Side-chain substitutions in a minibinder against a Lactobacillaceae tail assembly chaperone

A binder to this site on a Lactobacillaceae tail assembly chaperone had to accommodate a mixed surface, where aliphatic and methionine side chains lay among amides, hydroxyls and carboxylates on a largely helical frame. Covering nonpolar groups is generally favorable, whereas taking water from their polar neighbors carries a cost unless new partners are supplied. All structures and binding effects here were model predictions, and experiments might show otherwise.

Target sequence: MTVKINAKKLGIKAPVEVKESNRNFLKILKIQKQMLKVQTLSEDASDEDLLTTTIESNEAVIDFITDILRLDSKHADKLMDLSTEETGELMQQIILKLQHQDPEELNEAQADEAEEQLTETEKK

Starting binder sequence: MSEEELQRVIERIVRDVLDKVKRKGFDPEMQFFGGWIAVQTKHEELIAEMRRRGENPSEEEQIKIFVEMKRVLRRQYRERQQ

In silico complex, binder last:
């Protein structure tokens, strides 16, 4: 079983197929562990703790996307050029698709077709 | 800009970040983390705007603003959990 990930922001035109595997499930757990760490930071956390957690979180998201999509060095470099907002949106898409096998996935496929039609129009 | 004005701007920026992650369909477990990751872009934009207004924040001031944006994000997210 695979899901299709839209990674056009990384310069990958075709959807990336990602296996629903124990390996990829463990990678989701790893990023979810980082999410929990951030949510449970003390209210009294120091500036240094907040900065350290920021660095760790950015690294965790980059590693997660790189590993899940099996990016080569060229596309990993493009990932490093994305904004953190774009990076978070890509992470969200990957996690939702790998965890949810429902009509929402079909609706996203239909949206991708509409987006492709818009792209073809803009080529002219 | 004054410290009070800066705080109001930070509050508005963070609110918009949290609203956007909610509108984009981020599930509740990822809304905070999505905003936490995204805020760096908004910090860069804020620093650029301050420079356009003729302000020139030091690196230390930029870090302090960044940390404050993170703290405001946590506070606003927790208020939404009510």
């Amino acid at each position: 079983m695979t899901v299709k990930i839209n990674a056009k922001k990384l310069g990958i035109k075709a959807p990336v197929e990602v296996k629903e595997s124990n390996r990829n499930f463990l990678k989701i757990l790893k990023i979810q562990k980082q999410m929990l760490k951030v949510q449970t930071l003390s209210e009294d956390a120091s500036d240094e703790d907040l900065l350290t957690t920021t660095i760790e979180s950015n690294e965790a998201v980059i590693d997660f996307i790189t590993d899940i999509l099996r990016l080569d060095s060229k596309h990993a470099d493009k990932l490093m050029d994305l904004s953190t907002e774009e990076t978070g949106e890509l992470m969200q898409q990957i996690i939702l698709k790998l965890q949810h096998q429902d009509p929402e996935e079909l609706n996203e496929a239909q949206a991708d077709e509409a987006e492709e039609q818009l792209t073809e129009t803009e080529k002219k | 800009m004054s410290e009070e004005e800066l705080q109001r701007v930070i509050e508005r920026i963070v609110r918009d970040v949290l609203d956007k992650v909610k509108r984009k369909g981020f599930d509740p477990e990822m809304q905070f983390f999505g905003g936490w990751i995204a805020v760096q872009t908004k910090h860069e934009e804020l620093i650029a705007e301050m420079r356009r207004r003729g302000e020139n924040p030091s690196e230390e001031e930029q870090i302090k603003i960044f940390v404050e944006m993170k703290r405001v994000l946590r506070r606003q997210y927790r208020e939404r959990q009510q």

The 82-residue binder faced the target with three helices. Each round made one or more substitutions in the best design so far and was compared with that design.

1. Relative to the starting design, E29R, F33L and Q40Y in helix 2, with V67K in helix 3, made the predicted interaction far weaker. No reliable bound arrangement emerged, so new contacts could not be assigned. The original F33 had rested among target I31, M35, V38, V61 and M91, Q40 had hydrogen-bonded to target N58, and V67 had met target D47 and L51. Any of these changes could have mattered, and none was kept.

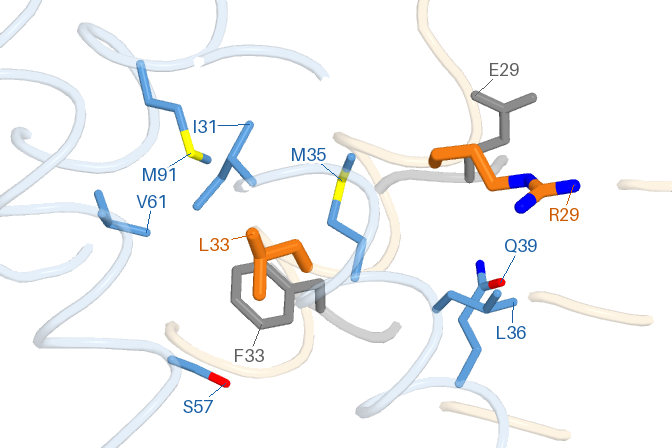
F33L and E29R near target I31, M35, Q39, V61 and M91, with old side chains gray, new ones orange and target residues blue. The close-ups each come from a single predicted structure, whose polar contacts are dashed; the text goes by what most predictions agree on, which may be fewer bonds.

2. When F33L was applied alone, predicted binding went down. Leucine still reached target M35 and M91 but gave up I31, Q34, V38, S57 and V61. The smaller side chain probably underfilled a mostly nonpolar pocket that the phenyl ring had spanned. The starting design was retained.

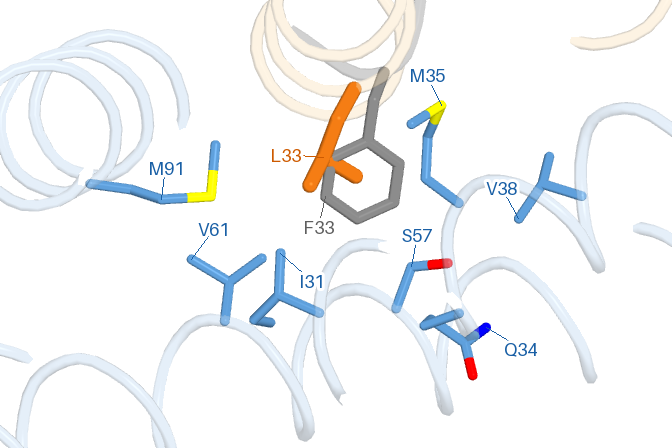
F33L among target I31, Q34, M35, V38, S57, V61 and M91.

3. As a result of M30A, F33D and I37L in helix 2 and R78P in helix 3, computed affinity decreased. The binder shifted on the target. D33 hydrogen-bonded to target Q39 but abandoned most of the pocket, A30 held only a backbone hydrogen bond to target Q92, and P78 lost the salt bridge to target E43. L37 newly touched target G88 and M91. A carboxylate in place of the ring was plausibly costly, although its effect was not isolated. The set was discarded.

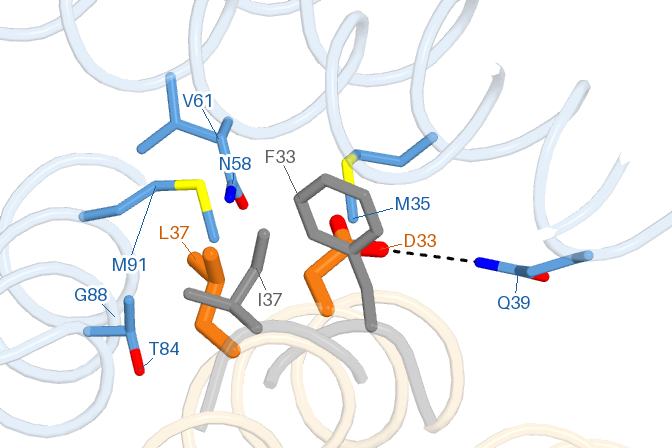
I37L and F33D with target M35, Q39, V61, T84, G88 and M91.

4. The next substitution was I37L alone, and the modelled hold on the target was tighter. Leucine kept the packing against target V61 and T84 and the backbone hydrogen bond to T84, while leaving S57. Binder G25 gained a backbone hydrogen bond to target Q92. Moving the side-chain branch away from the backbone may have let helix 2 settle more comfortably. I37L was carried forward.

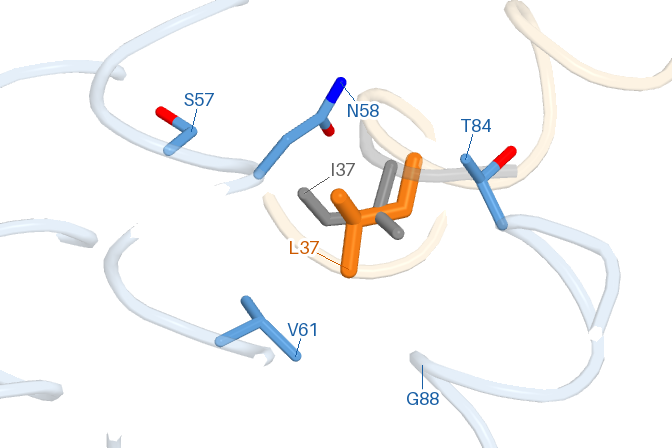
I37L beside target S57, N58, V61, T84 and G88.

5. Relative to the best design so far, K20L, L37Y, R71P and R74K, spread over all three helices, made the predicted interaction far weaker. Y37 added hydrogen bonds to target S57 and N58, but the salt bridges from binder K20, R71 and R78 to target E85, D47 and E43, respectively, disappeared. So did the hydrogen bonds from binder R71 and R74 to the backbone of a target loop. Proline may also have distorted helix 3. None of these substitutions was kept.

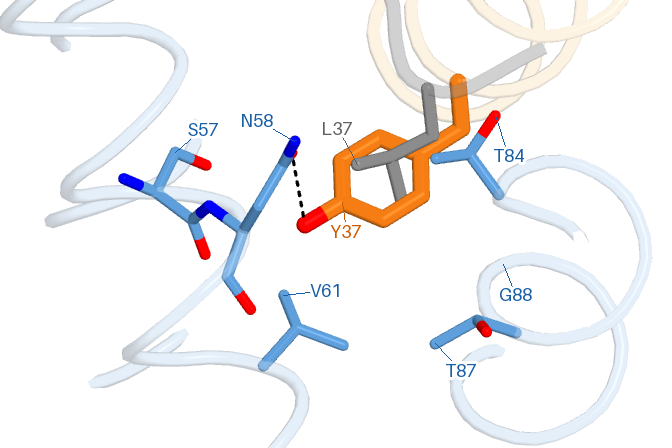
L37Y with target S57, N58, V61, T84, T87 and G88.

6. When M30E was applied to helix 2, predicted binding stayed about flat. Glutamate remained against target Q92 but lost methionine's contacts with M35 and I95. A new salt bridge between binder K20 and target E89 may have compensated, or those nonpolar contacts may have contributed little. M30 was retained.

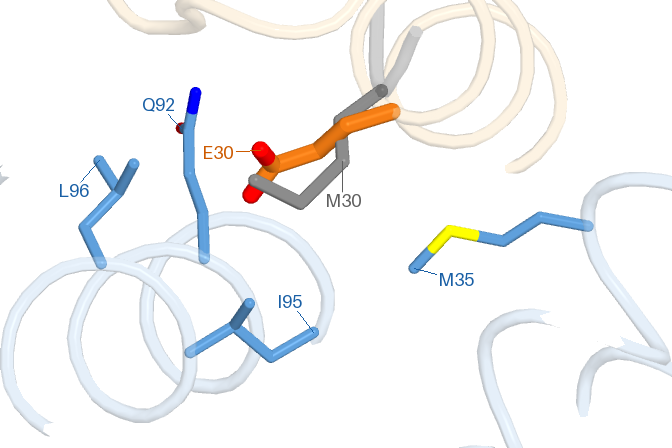
M30E near target M35, Q92, I95 and L96.

7. As a result of V67Y in helix 3, computed affinity decreased. Valine had lain against target D47 and L51, whereas tyrosine met D47 and L50. Binder F66 also lost target L51, and binder R71 lost its hydrogen bond to the backbone of target A45. The ring was probably too bulky for this close approach of helices, and V67 stayed.

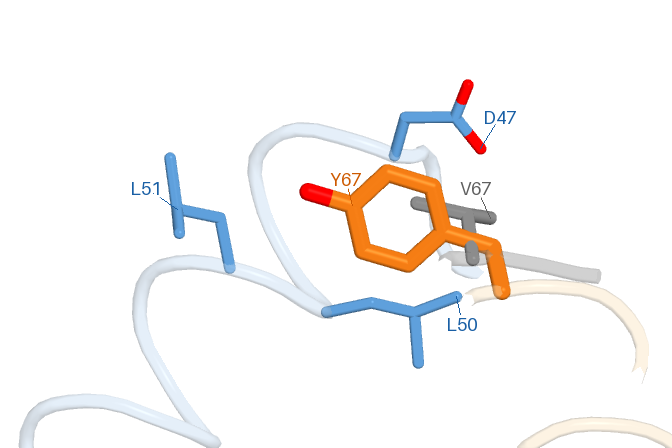
V67Y against target D47, L50 and L51.

8. The substitution F33I in helix 2 left the modelled hold on the target looser. Like leucine, isoleucine touched only target M35 and M91, losing V38, S57 and V61. The agreement between these isomers suggested that hydrophobicity alone was insufficient and that the pocket favored the ring's reach or flat shape. F33 was retained.

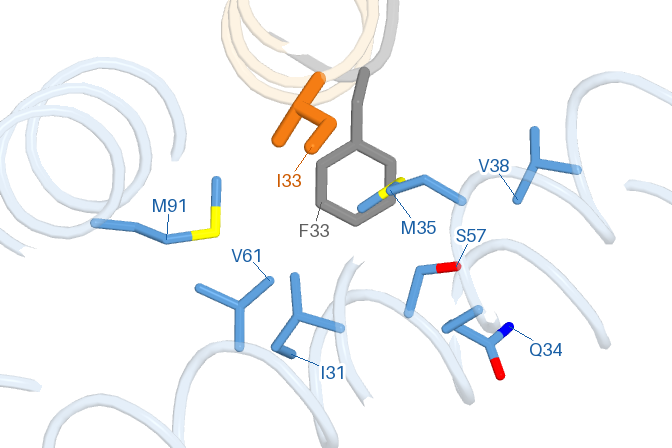
F33I among target I31, Q34, M35, V38, S57, V61 and M91.

9. Relative to the best design so far, F66L in helix 3 made the predicted interaction stronger. Phenylalanine had contacted target L51 and T54, while leucine had no persistent target partner. However, binder I63 now packed against target L51, and binder K70 hydrogen-bonded to target T54. The benefit therefore seemed indirect, with reduced bulk allowing neighbors to fit better. F66L was carried forward.

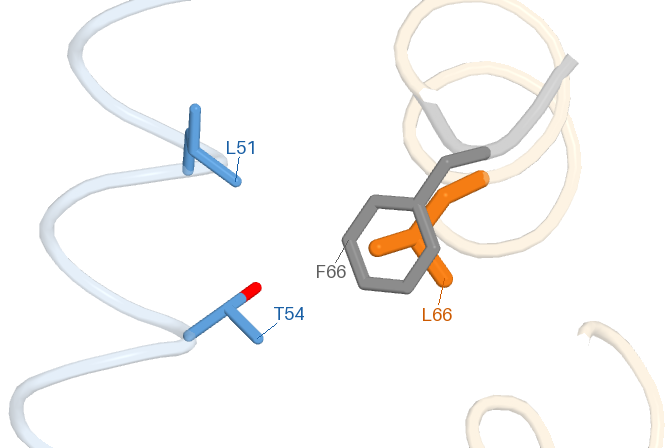
F66L near target L51 and T54.

10. With K20Y applied to helix 1, computed binding stayed essentially level. Lysine's salt bridges to target E85 and E89 gave way to hydrogen bonds and packing between tyrosine and the same glutamates. The two ways of engaging this acidic patch appeared comparable, and the substitution was not adopted in this round.

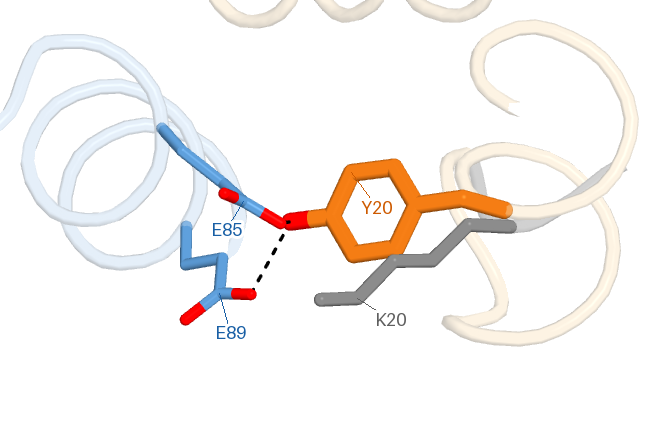
K20Y beside target E85 and E89.

11. After R78K in helix 3, predicted affinity held. Lysine preserved the salt bridge to target E43, though not arginine's additional packing against it. Either cation apparently suited this loop glutamate, and the best design so far was unchanged.

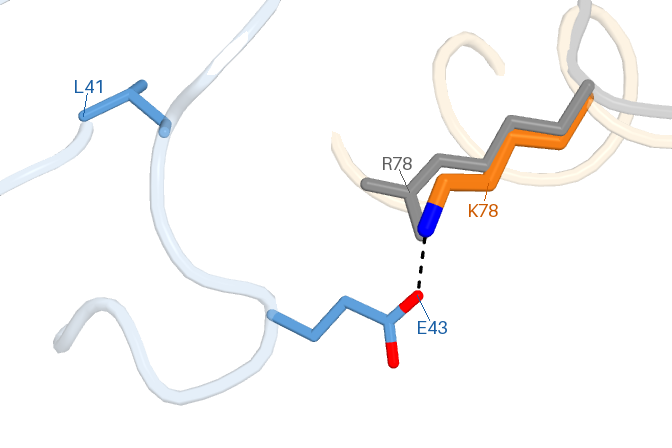
R78K near target L41 and E43.

12. The substitution D27P, in the loop before helix 2, made the modelled hold tighter. Both residues touched target L96, and binder M30 lost its own contact with that leucine, so the contacts did not explain the gain. Proline may have stiffened the loop or helped by removing a charge beside a nonpolar side chain. D27P was carried forward.

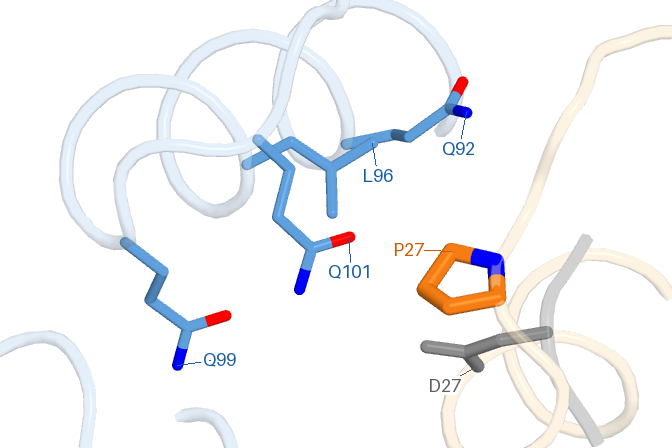
D27P with target Q92, L96, Q99 and Q101.

13. Relative to the best design so far, K20Y in helix 1, F32L in helix 2, and K70L and R78K in helix 3 made the predicted interaction stronger. Y20 replaced a salt bridge with packing against target E85 and E89 and a hydrogen bond to E89. L32 still met target V38 and Q39, and K78 still paired with target E43. L70 surrendered the hydrogen bond to target T54, which binder W36 took up. Binder P27 reached target L106, and binder F33 exchanged target V61 for I31. No single substitution could be credited, and all four were carried forward.

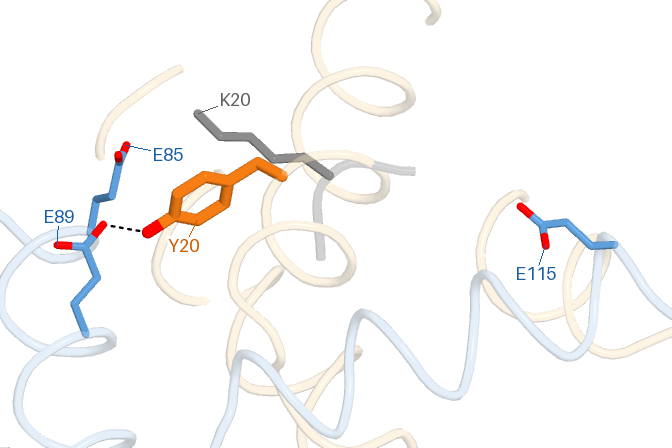
K20Y with target E85, E89 and E115.

14. When K78N was applied to helix 3, predicted binding stayed about flat. The shorter, neutral asparagine lost the salt bridge to target E43 and found no lasting replacement. That ion pair probably contributed little, as is common where water competes for both charges. K78 was retained.

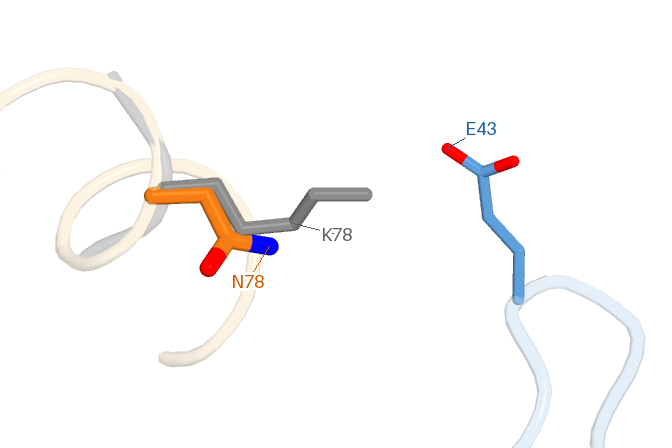
K78N near target E43.

15. Following Y20M in helix 1, computed affinity held. Methionine lay against target E85 but lost the packing and hydrogen bond to E89, and binder P27 parted from target L106. Together with round 10, this suggested that position 20 tolerated quite different long side chains. Y20 stayed.

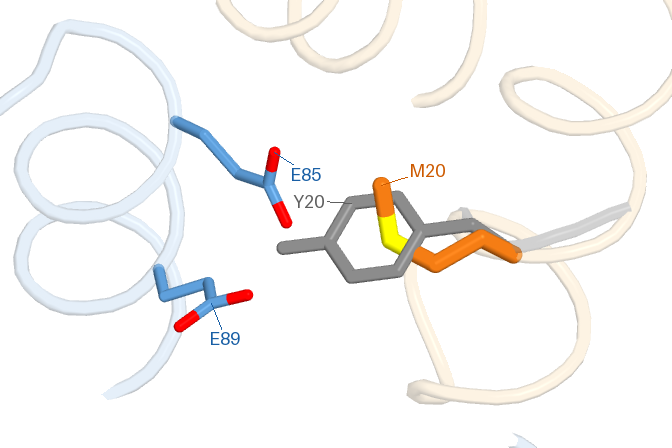
Y20M beside target E85 and E89, with the old binder superimposed on the new pose.

16. The substitution K22S in helix 1 left the modelled hold neither tighter nor looser. Serine did not maintain lysine's contact with target Q110, and binder P27 again lost target L106. Both contacts appeared dispensable, but with no gain the change was set aside.

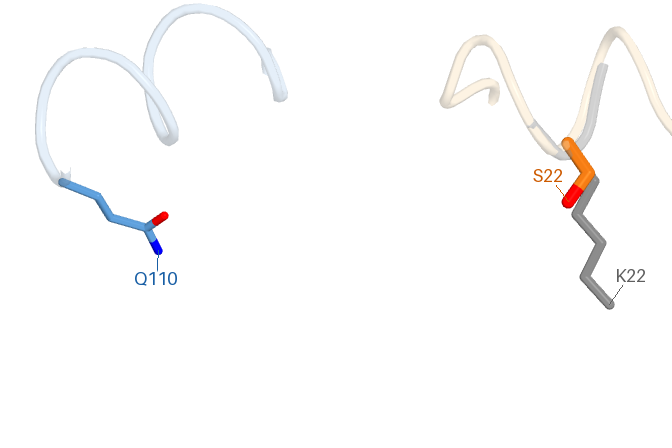
K22S near target Q110.

17. Relative to the best design so far, L37M in helix 2 made the predicted interaction neither stronger nor weaker. Methionine preserved the contacts with target V61 and T84 and extended to T87 and G88. The added packing may have been offset by the cost of ordering a more flexible chain. L37 was retained.

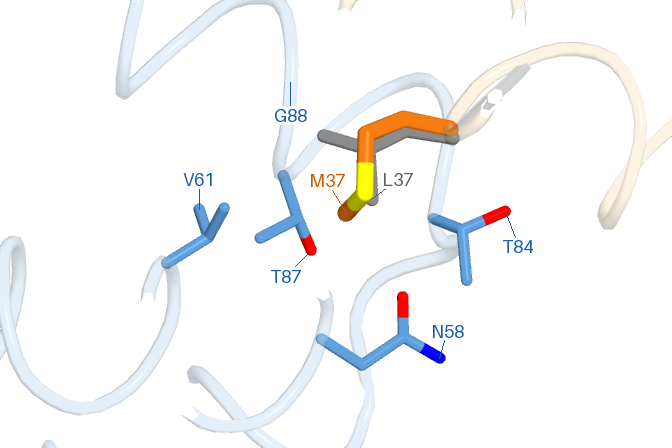
L37M with target N58, V61, T84, T87 and G88.

18. When M30Q in helix 2 was applied with I63A, Y77H and K78R in helix 3, computed binding stayed roughly level. Q30 kept target M35 but lost Q92 and I95, while A63, H77 and R78 only grazed target L51, Q39 and E43, respectively. The thinner contacts did not explain the unchanged outcome, although they fitted the earlier tolerance at binder positions 30 and 78. The set was not adopted.

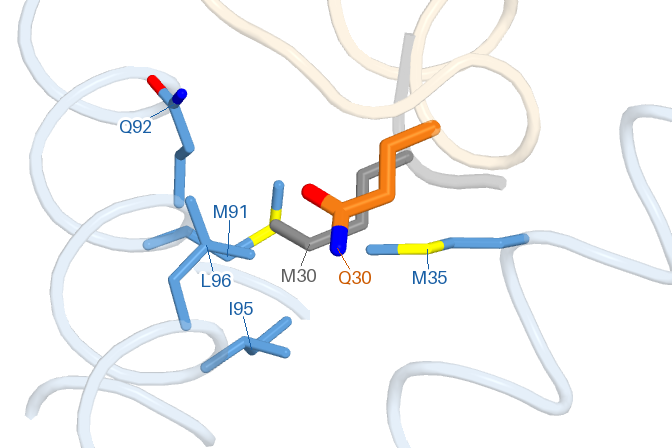
M30Q among target M35, M91, Q92, I95 and L96.

The best design overall came from round 13 and carried K20Y, D27P, F32L, I37L, F66L, K70L and R78K. It was predicted to bind far better than the starting design, and its interface was modelled with confidence.

Final binder sequence: MSEEELQRVIERIVRDVLDYVKRKGFPPEMQLFGGWLAVQTKHEELIAEMRRRGENPSEEEQIKILVEMLRVLRRQYKERQQ

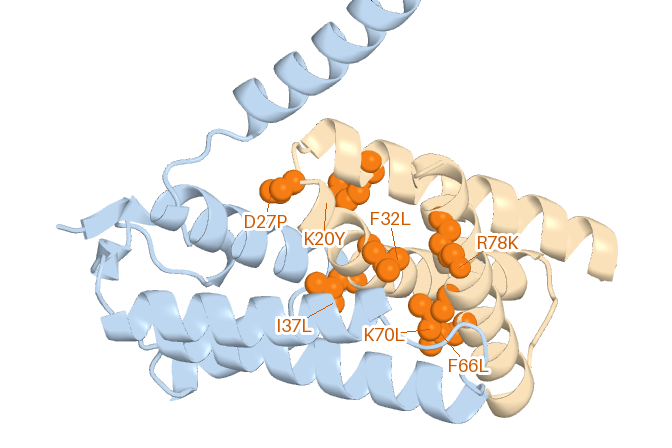
The whole final complex, with the target pale blue, the binder pale orange and side chains that differ from the start as orange spheres.

The predictions favored an interface centered on binder helix 2, with phenylalanine at 33 filling the pocket around target M35, V38 and M91, and leucine or methionine at 37 against target V61 and T84. Binder W36, Q40 and T41 supplied hydrogen bonds, K42 and R71 paired with target E85 and D47, and R74 held the target loop's backbone, although none of these was varied alone. The models also preferred proline at binder position 27, leucine over phenylalanine at 66 and compact valine over tyrosine at 67, while positions 20, 22, 30 and 78 were permissive. They argued against smaller aliphatic residues at 33 and aromatic bulk facing target L51. Less certainly, since the evidence came from combined substitutions, they disfavored a charge at 33 and proline within helix 3.